Interviewer: A loop proline stands out on this target, a bacterial DUF3168 domain-containing protein, and the second helix of a 74-residue minibinder rests against it.

The target is: MVQTASGEIQAAIGNVLVPGGNLDATLTSLGITGIFDQRGVPENQPFDYITIGDTIETPNNTLGRRGYNNTVTIHIWSRQFGQKTVQAMIARLNQLFDQVHLNLATQAHVYTMYDQSMYLPQPDGLTLHAPVRYRFYTEE

The starting binder is: MKELIRKEMRKARERIEELSDEPNFRLQGEAFLRRSEAVLALEGEEKEIAEEVFLRKAKEFEELYEEVKRRRNQ

Co-folded model of the target and the binder:
């Protein structure tokens, strides 16, 4: 039976960003008001906020072990002047995820790697969208 | 800077209570308070940026308060 790591990775991301039910204090201090999945953002949510994108999973087996690569994009939605604050938010995300061990329910976390980020001004002229992409490698 | 943050937080709490029948104002004010509390506790390299964010958000909340007060007086 084929197993997947994506659900465990999504749960671990949530636990890192919302430790003990509270949003990471550094992200809060930089202006993040909440963390949501892409479809769960409340109407009139105060900016700035983060959405967690879908996981893209591919198998990556080694001799004798099943492994999985997962790519997850964490989206920052910001209405702050300039890019400086968003850059600080990305730096905090990297402190939380890049080459940091994650505790997973059943799989062994091997590594997480920062992949890329972008700065995408939105057509409304007010919002900056920063997708931040991470790669996760896990093994059964 | 901590005393200014505490002063602005007290002011915000009073204004949220004053305008308790304004749901969006309450929502924005509660977000302001959560962010401000996190800034008070913050140490390290991000502190300067977080304090800049605090100042901008305090000004924005002040402007929102004045806008709501004007609307209610029409």
């Amino acid at each position: 039976m084929v197993q997947t790591a994506s659900g465990e990775i999504q749960a671990a991301i949530g636990n890192v960003l919302v430790p003990g039910g509270n949003l990471d204090a550094t992200l809060t201090s930089l202006g993040i008001t909440g963390i949501f999945d892409q479809r769960g953002v409340p109407e009139n949510q105060p900016f700035d906020y983060i959405t967690i994108g879908d996981t893209i999973e591919t198998p990556n087996n080694t001799l004798g072990r099943r492994g999985y690569n997962n790519t997850v994009t964490i989206h920052i939605w910001s209405r702050q002047f300039g890019q400086k604050t968003v850059q600080a938010m990305i730096a905090r995300l990297n402190q939380l995820f890049d080459q940091v061990h994650l505790n997973l329910a059943t799989q062994a976390h091997v590594y997480t790697m920062y992949d890329q980020s972008m700065y995408l001004p939105q057509p409304d002229g007010l919002t900056l969208h920063a997708p931040v992409r991470y790669r996760f490698y896990t093994e059964e | 800077m901590k005393e200014l943050i505490r002063k602005e937080m007290r002011k915000a709490r009073e204004r949220i209570e004053e305008l308790s029948d304004e749901p969006n104002f309450r929502l924005q004010g509660e977000a302001f308070l959560r962010r401000s509390e996190a800034v008070l506790a913050l140490e390290g390299e991000e502190k300067e940026i977080a304090e800049e964010v605090f100042l901008r958000k305090a000004k924005e909340f002040e402007e929102l308060y004045e806008e709501v007060k004007r609307r209610r007086n029409q």

How is each edit to the binder judged?

Designer: Against the reference, the best design so far. Nothing here is measured; a model predicts every structure and every change in binding.

Interviewer: The first step is I49T. Is predicted binding up, down or flat?

Designer: Flat. In helix 3, the isoleucine lies against target L30, K84 and T85. The smaller, more polar threonine cannot be placed reliably, so its tolerance goes unexplained. The starting design stays the reference.

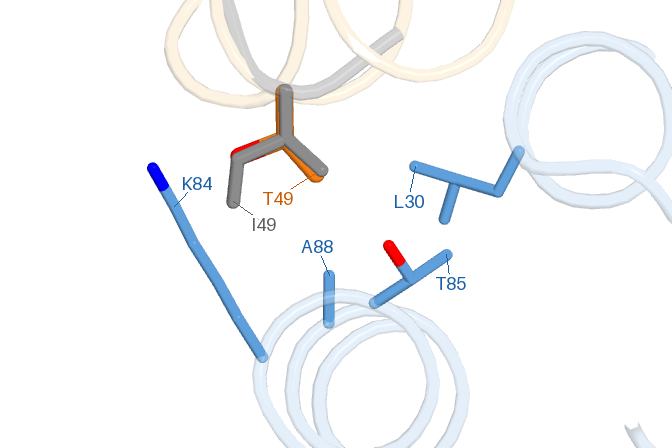
I49T beside target L30, K84, T85 and A88, with the old side chain gray, the new one orange and target residues blue. Each close-up shows one of several predicted models, with close polar atoms joined by dashes; some don't hold up in repeat predictions, and the text doesn't count them.

Interviewer: How would you categorise A50N?

Designer: As affinity-reducing, by prediction. This helix 3 alanine sits against target S29. Asparagine's placement is uncertain, but it may need more room than a methyl group leaves.

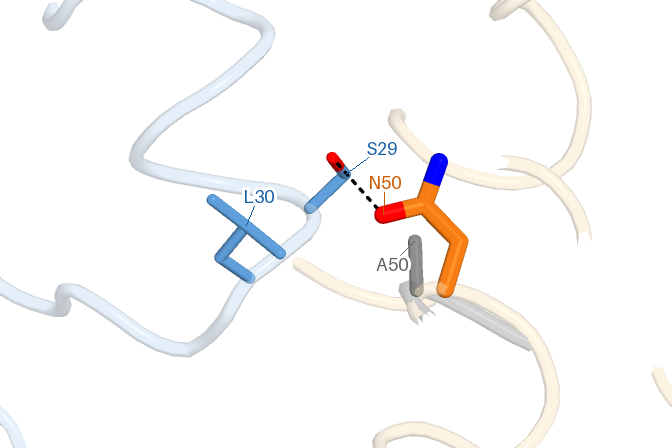
A50N with target S29 and L30.

Interviewer: Is binding enhanced by R35L together with V53E?

Designer: No, it is predicted to diminish. Binder R35, in helix 2, meets target G31, while V53, in helix 3, lies against target L30, Q80 and T85. Neither replacement has a dependable pose. Losing the arginine or burying a carboxylate could hurt, and this step cannot separate them.

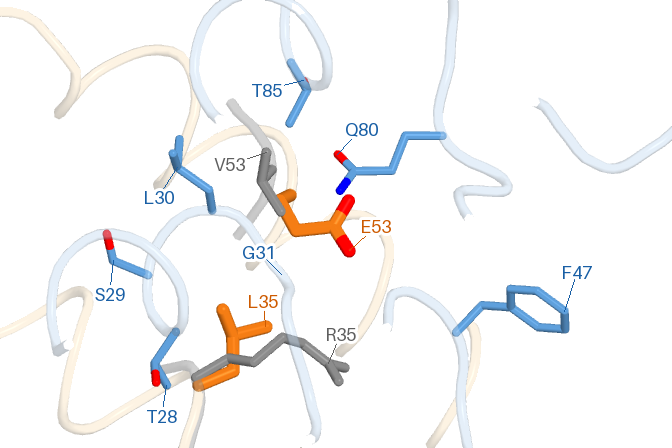
R35L and V53E with target T28, S29, L30, G31, F47, Q80 and T85.

Interviewer: Any binding penalty from A38K?

Designer: Yes, a predicted penalty. The alanine brings helix 2 against target T28 and S29. Lysine's position is unresolved, though a long, charged side chain plausibly crowds that close approach.

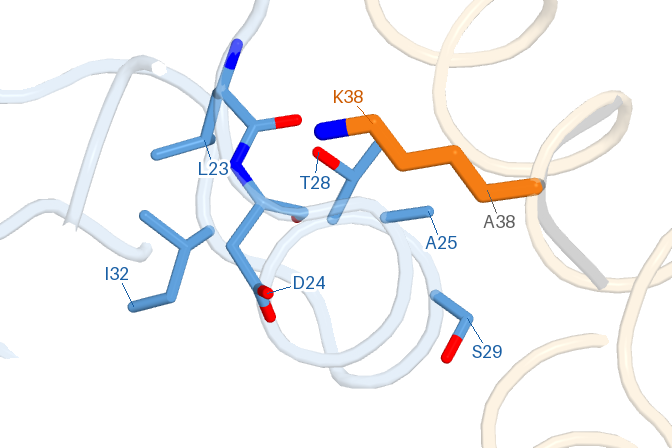
A38K laid onto the earlier design's pose, with target L23, D24, A25, T28, S29 and I32.

Interviewer: Up, down or flat after E37K?

Designer: Flat, as modelled, so the glutamate stays. Neither side chain at this helix 2 position keeps hold of the target, which probably explains why reversing the charge matters little.

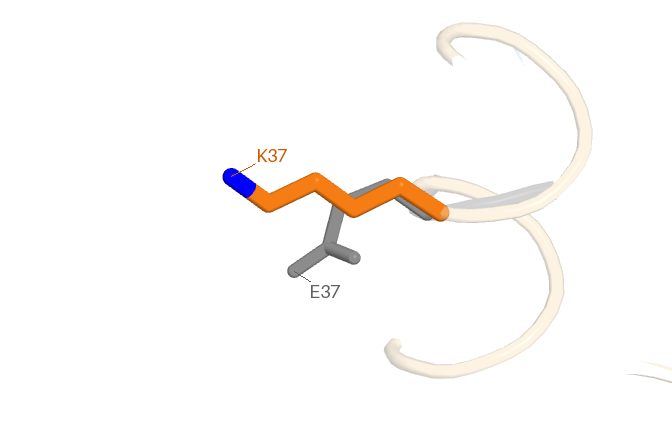
E37K, with no target residue near enough to draw.

Interviewer: Which category does R35Y fall into?

Designer: Affinity-reducing, the prediction says. Arginine's contact with target G31 gives way to a tyrosine with no clear placement. Both designs lacking the arginine fare worse, suggesting that its flexible reach or charge suits this target loop.

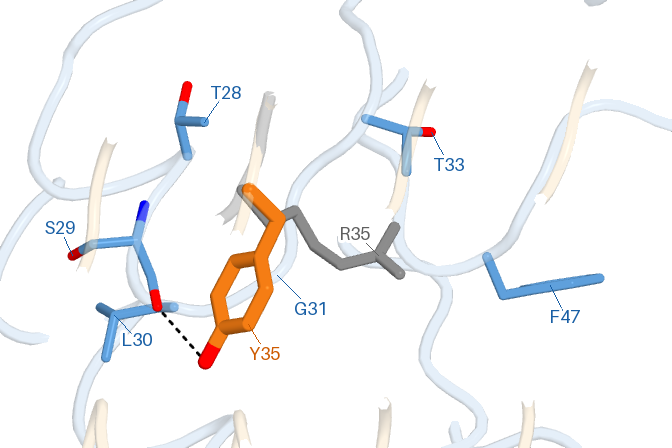
R35Y with target T28, S29, L30, G31, T33 and F47.

Interviewer: Does E46T enhance binding?

Designer: No, computed binding is essentially unaltered, and the reference stands. The glutamate, in the binder loop between helices 2 and 3, rests on target T26. Threonine only grazes it, so that contact seems to contribute little.

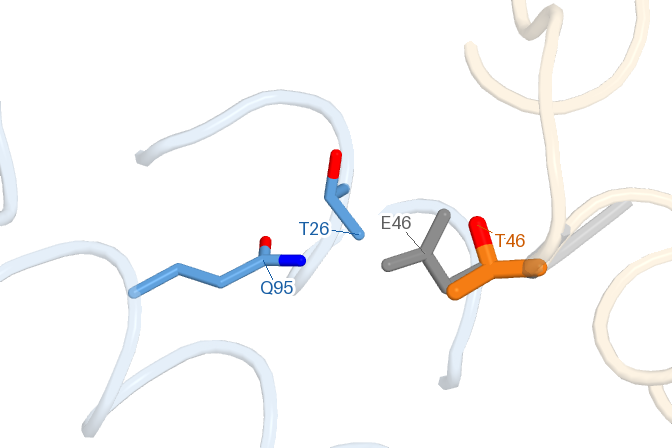
E46T with target T26 and Q95.

Interviewer: Does R34K carry a penalty?

Designer: None is predicted, and no bonus either, so it is not kept. Arginine and lysine both just brush target T28 from helix 2, and the positive charge is preserved.

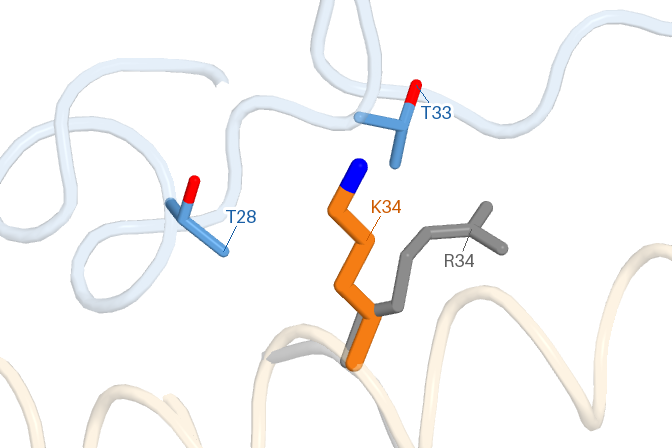
R34K with target T28 and T33.

Interviewer: Which way does binding go with V39I?

Designer: Down, in the model. This helix 2 valine presses on target S29, as binder A38 and A50 do. Isoleucine has no trustworthy pose, but even one extra carbon may be too much here.

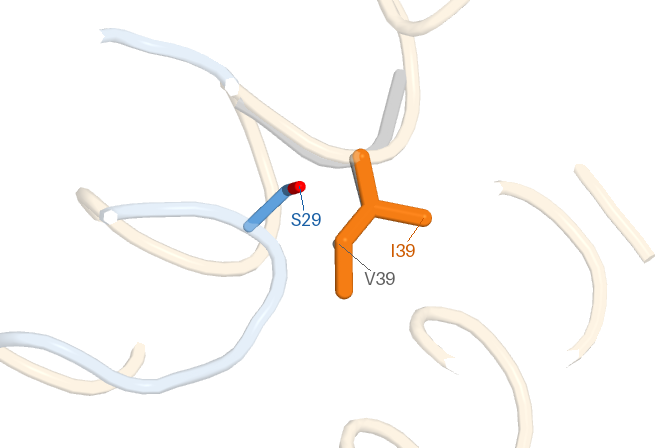
V39I with target S29.

Interviewer: How do you classify E46G?

Designer: As reducing predicted affinity. The side chain that meets target T26 is gone, and glycine's position is uncertain. Since threonine is tolerated with little contact, added loop flexibility may be the cost.

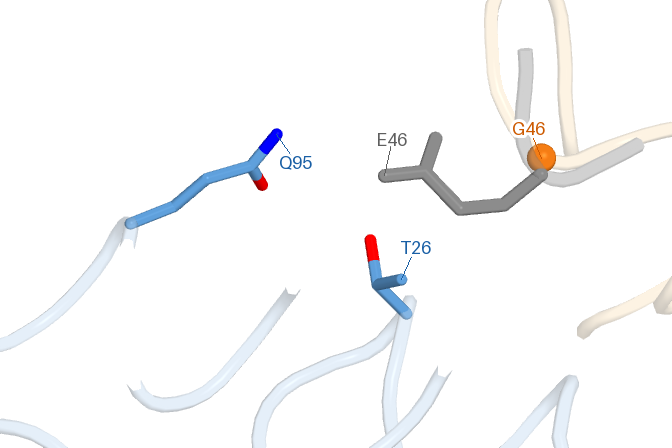
E46G with target T26 and Q95.

Interviewer: Is binding enhanced by K57N?

Designer: Yes, greatly enhanced in the prediction, and this becomes the reference. The helix 3 lysine skims target F47 and Q80; asparagine skims only Q80. Elsewhere, binder R35 gains a hydrogen bond to the backbone of target F47. Perhaps removing a long, positive side chain lets the arginine settle, though asparagine's own contacts do not explain the gain.

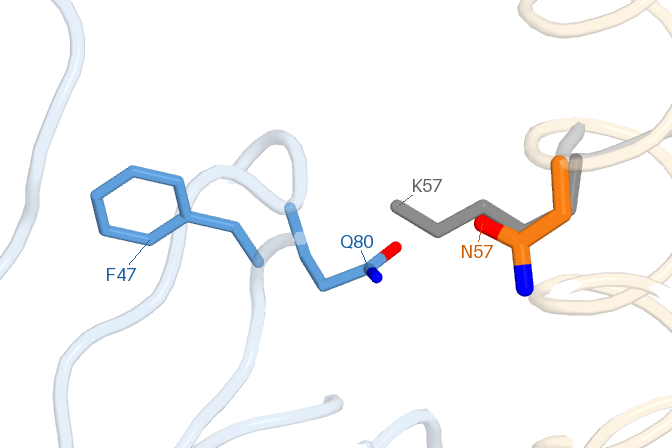
K57N with target F47 and Q80.

Interviewer: Any penalty from E46Y?

Designer: None; it's a large predicted bonus, carried forward with K57N. Going into this step, the glutamate hardly reaches target L30 and A88. Tyrosine lies against target T26, L30, A88, R92 and Q95, hydrogen bonding to Q95 and the R92 backbone. Its broad ring seems to fill a space among helical target residues. Binder E45 also gains a hydrogen bond to target Q95, binder R56 one to target T85, and binder I49 a contact with target A88.

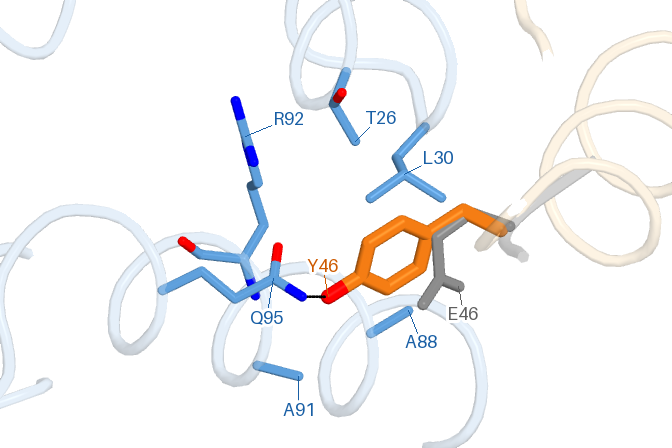
E46Y with target T26, L30, A88, A91, R92 and Q95.

Interviewer: And Y46S: up, down or flat?

Designer: Sharply down, by prediction. Serine keeps only a faint touch on target L30, losing the ring's packing and the hydrogen bonds. A hydroxyl on so short a side chain apparently cannot substitute.

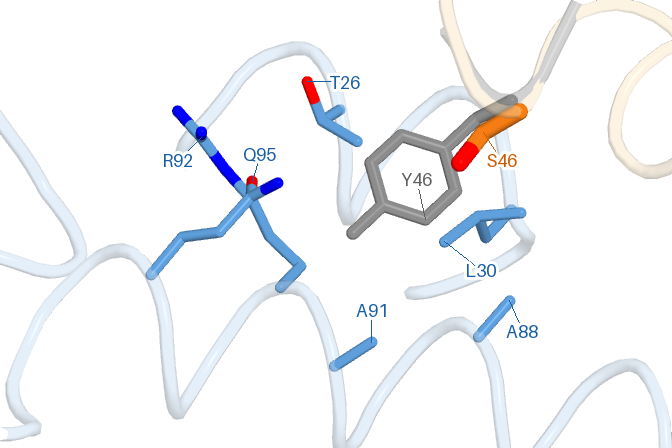
Y46S with target T26, L30, A88, A91, R92 and Q95.

Interviewer: What category fits A38M?

Designer: Affinity-reducing, as computed. Methionine keeps alanine's contacts with target T28 and S29 and adds target A25, so lost contact is not the explanation. Taken with lysine's result, it suggests that helix 2 sits best with a small residue here.

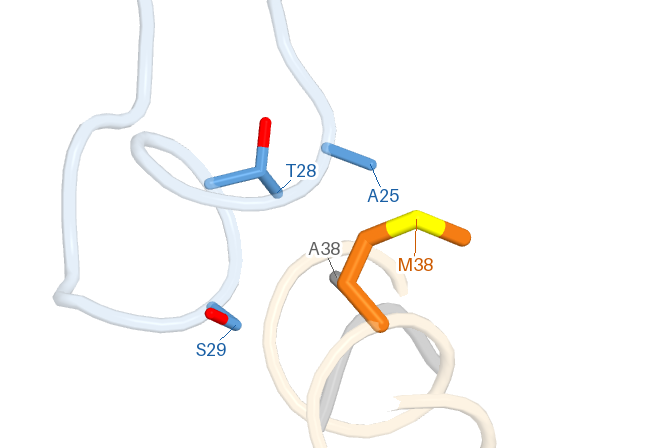
A38M with target A25, T28 and S29.

Interviewer: Does the I49E variant enhance binding?

Designer: No, predicted binding is essentially unaltered, and isoleucine stays. Glutamate still lies against target L30 and K84, giving up target A88 and forming a salt bridge with K84. The charge pairing may offset the lost nonpolar contact.

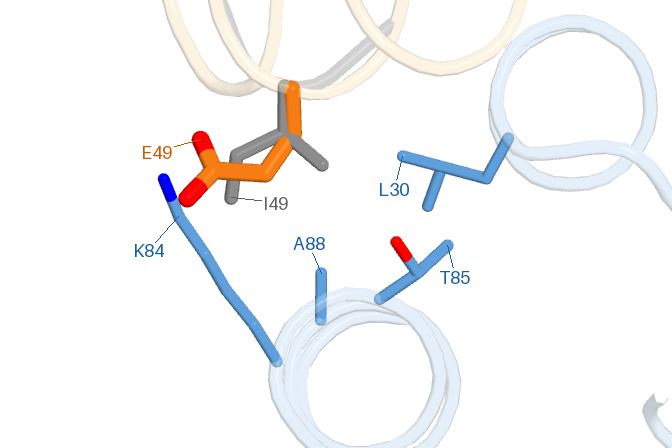
I49E with target L30, K84, T85 and A88.

Interviewer: Any penalty from Q28Y combined with Y46F?

Designer: None; it's a predicted bonus, and both join the reference. In helix 2, the new tyrosine keeps glutamine's contact with the target's loop proline, P46, and adds a hydrogen bond to the backbone of target N44. Binder F46 loses tyrosine's hydrogen bonds and its contact with target L30, but retains target T26, A88, R92 and Q95 and adds A91. That hydroxyl seems dispensable in this pairing, though neither edit can take the credit alone.

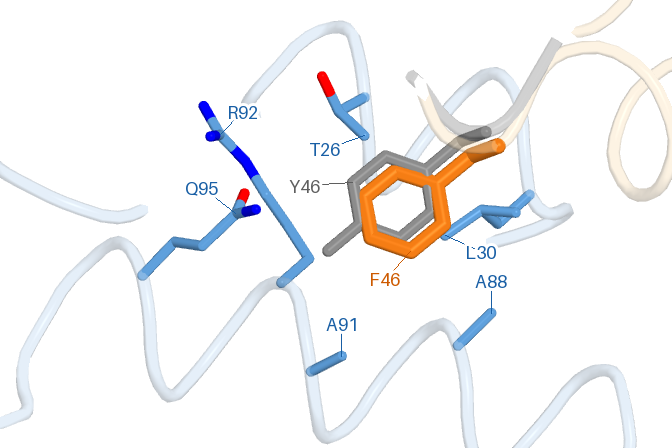
Y46F with target T26, L30, A88, A91, R92 and Q95.

Interviewer: Where does binding go after V39Q with I49D?

Designer: Far down, in the prediction. The valine rests on target S29, and the isoleucine on target L30, K84, T85 and A88; neither replacement can be placed with confidence. Glutamine may crowd S29, and aspartate may be too short to pair as glutamate does, but their separate effects are unknown.

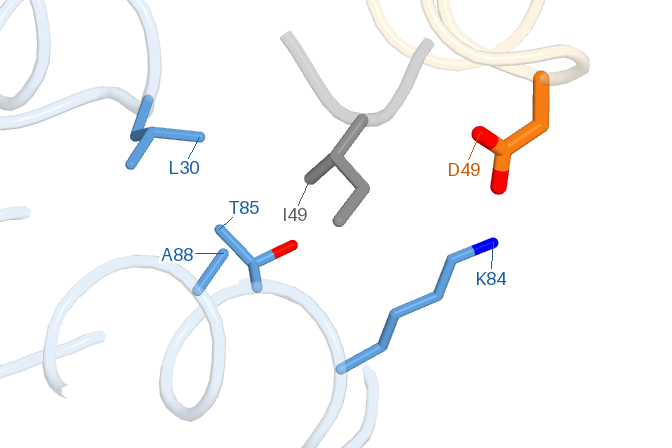
I49D laid onto the earlier design's pose, with target L30, K84, T85 and A88.

Interviewer: Which design is best overall?

Designer: The one carrying Q28Y, E46F and K57N relative to the start. It is predicted to bind far better, with a confidently modelled interface.

Its sequence is: MKELIRKEMRKARERIEELSDEPNFRLYGEAFLRRSEAVLALEGEFKEIAEEVFLRNAKEFEELYEEVKRRRNQ

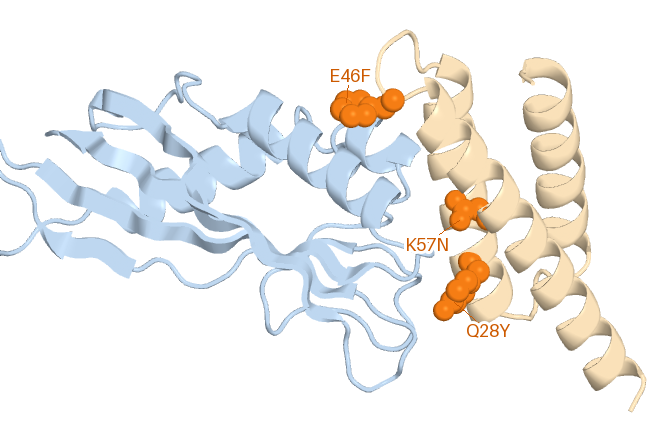
The final complex, with the target pale blue, the binder pale orange and side chains that differ from the start as orange spheres.

Interviewer: So what does this target want from a binder?

Designer: The predictions favor an aromatic ring at binder position 46, against target T26, A88, R92 and Q95. They favor asparagine over lysine at 57, and arginine at 35 reaching the backbone of target F47. Binder L27, Y28 and A31 cover target P46, with that tyrosine supported only alongside binder F46.

In helix 3, the favored design has V53 against target L30, E52 paired with target K84, and R56 hydrogen bonding to target Q80 and T85, though none is tested alone. Binder position 49 accepts isoleucine, threonine or glutamate.

The predictions argue against glycine or serine at binder position 46, against replacing binder R35, and against enlarging binder A38, V39 or A50, where compact side chains appear to let the helices close around target S29.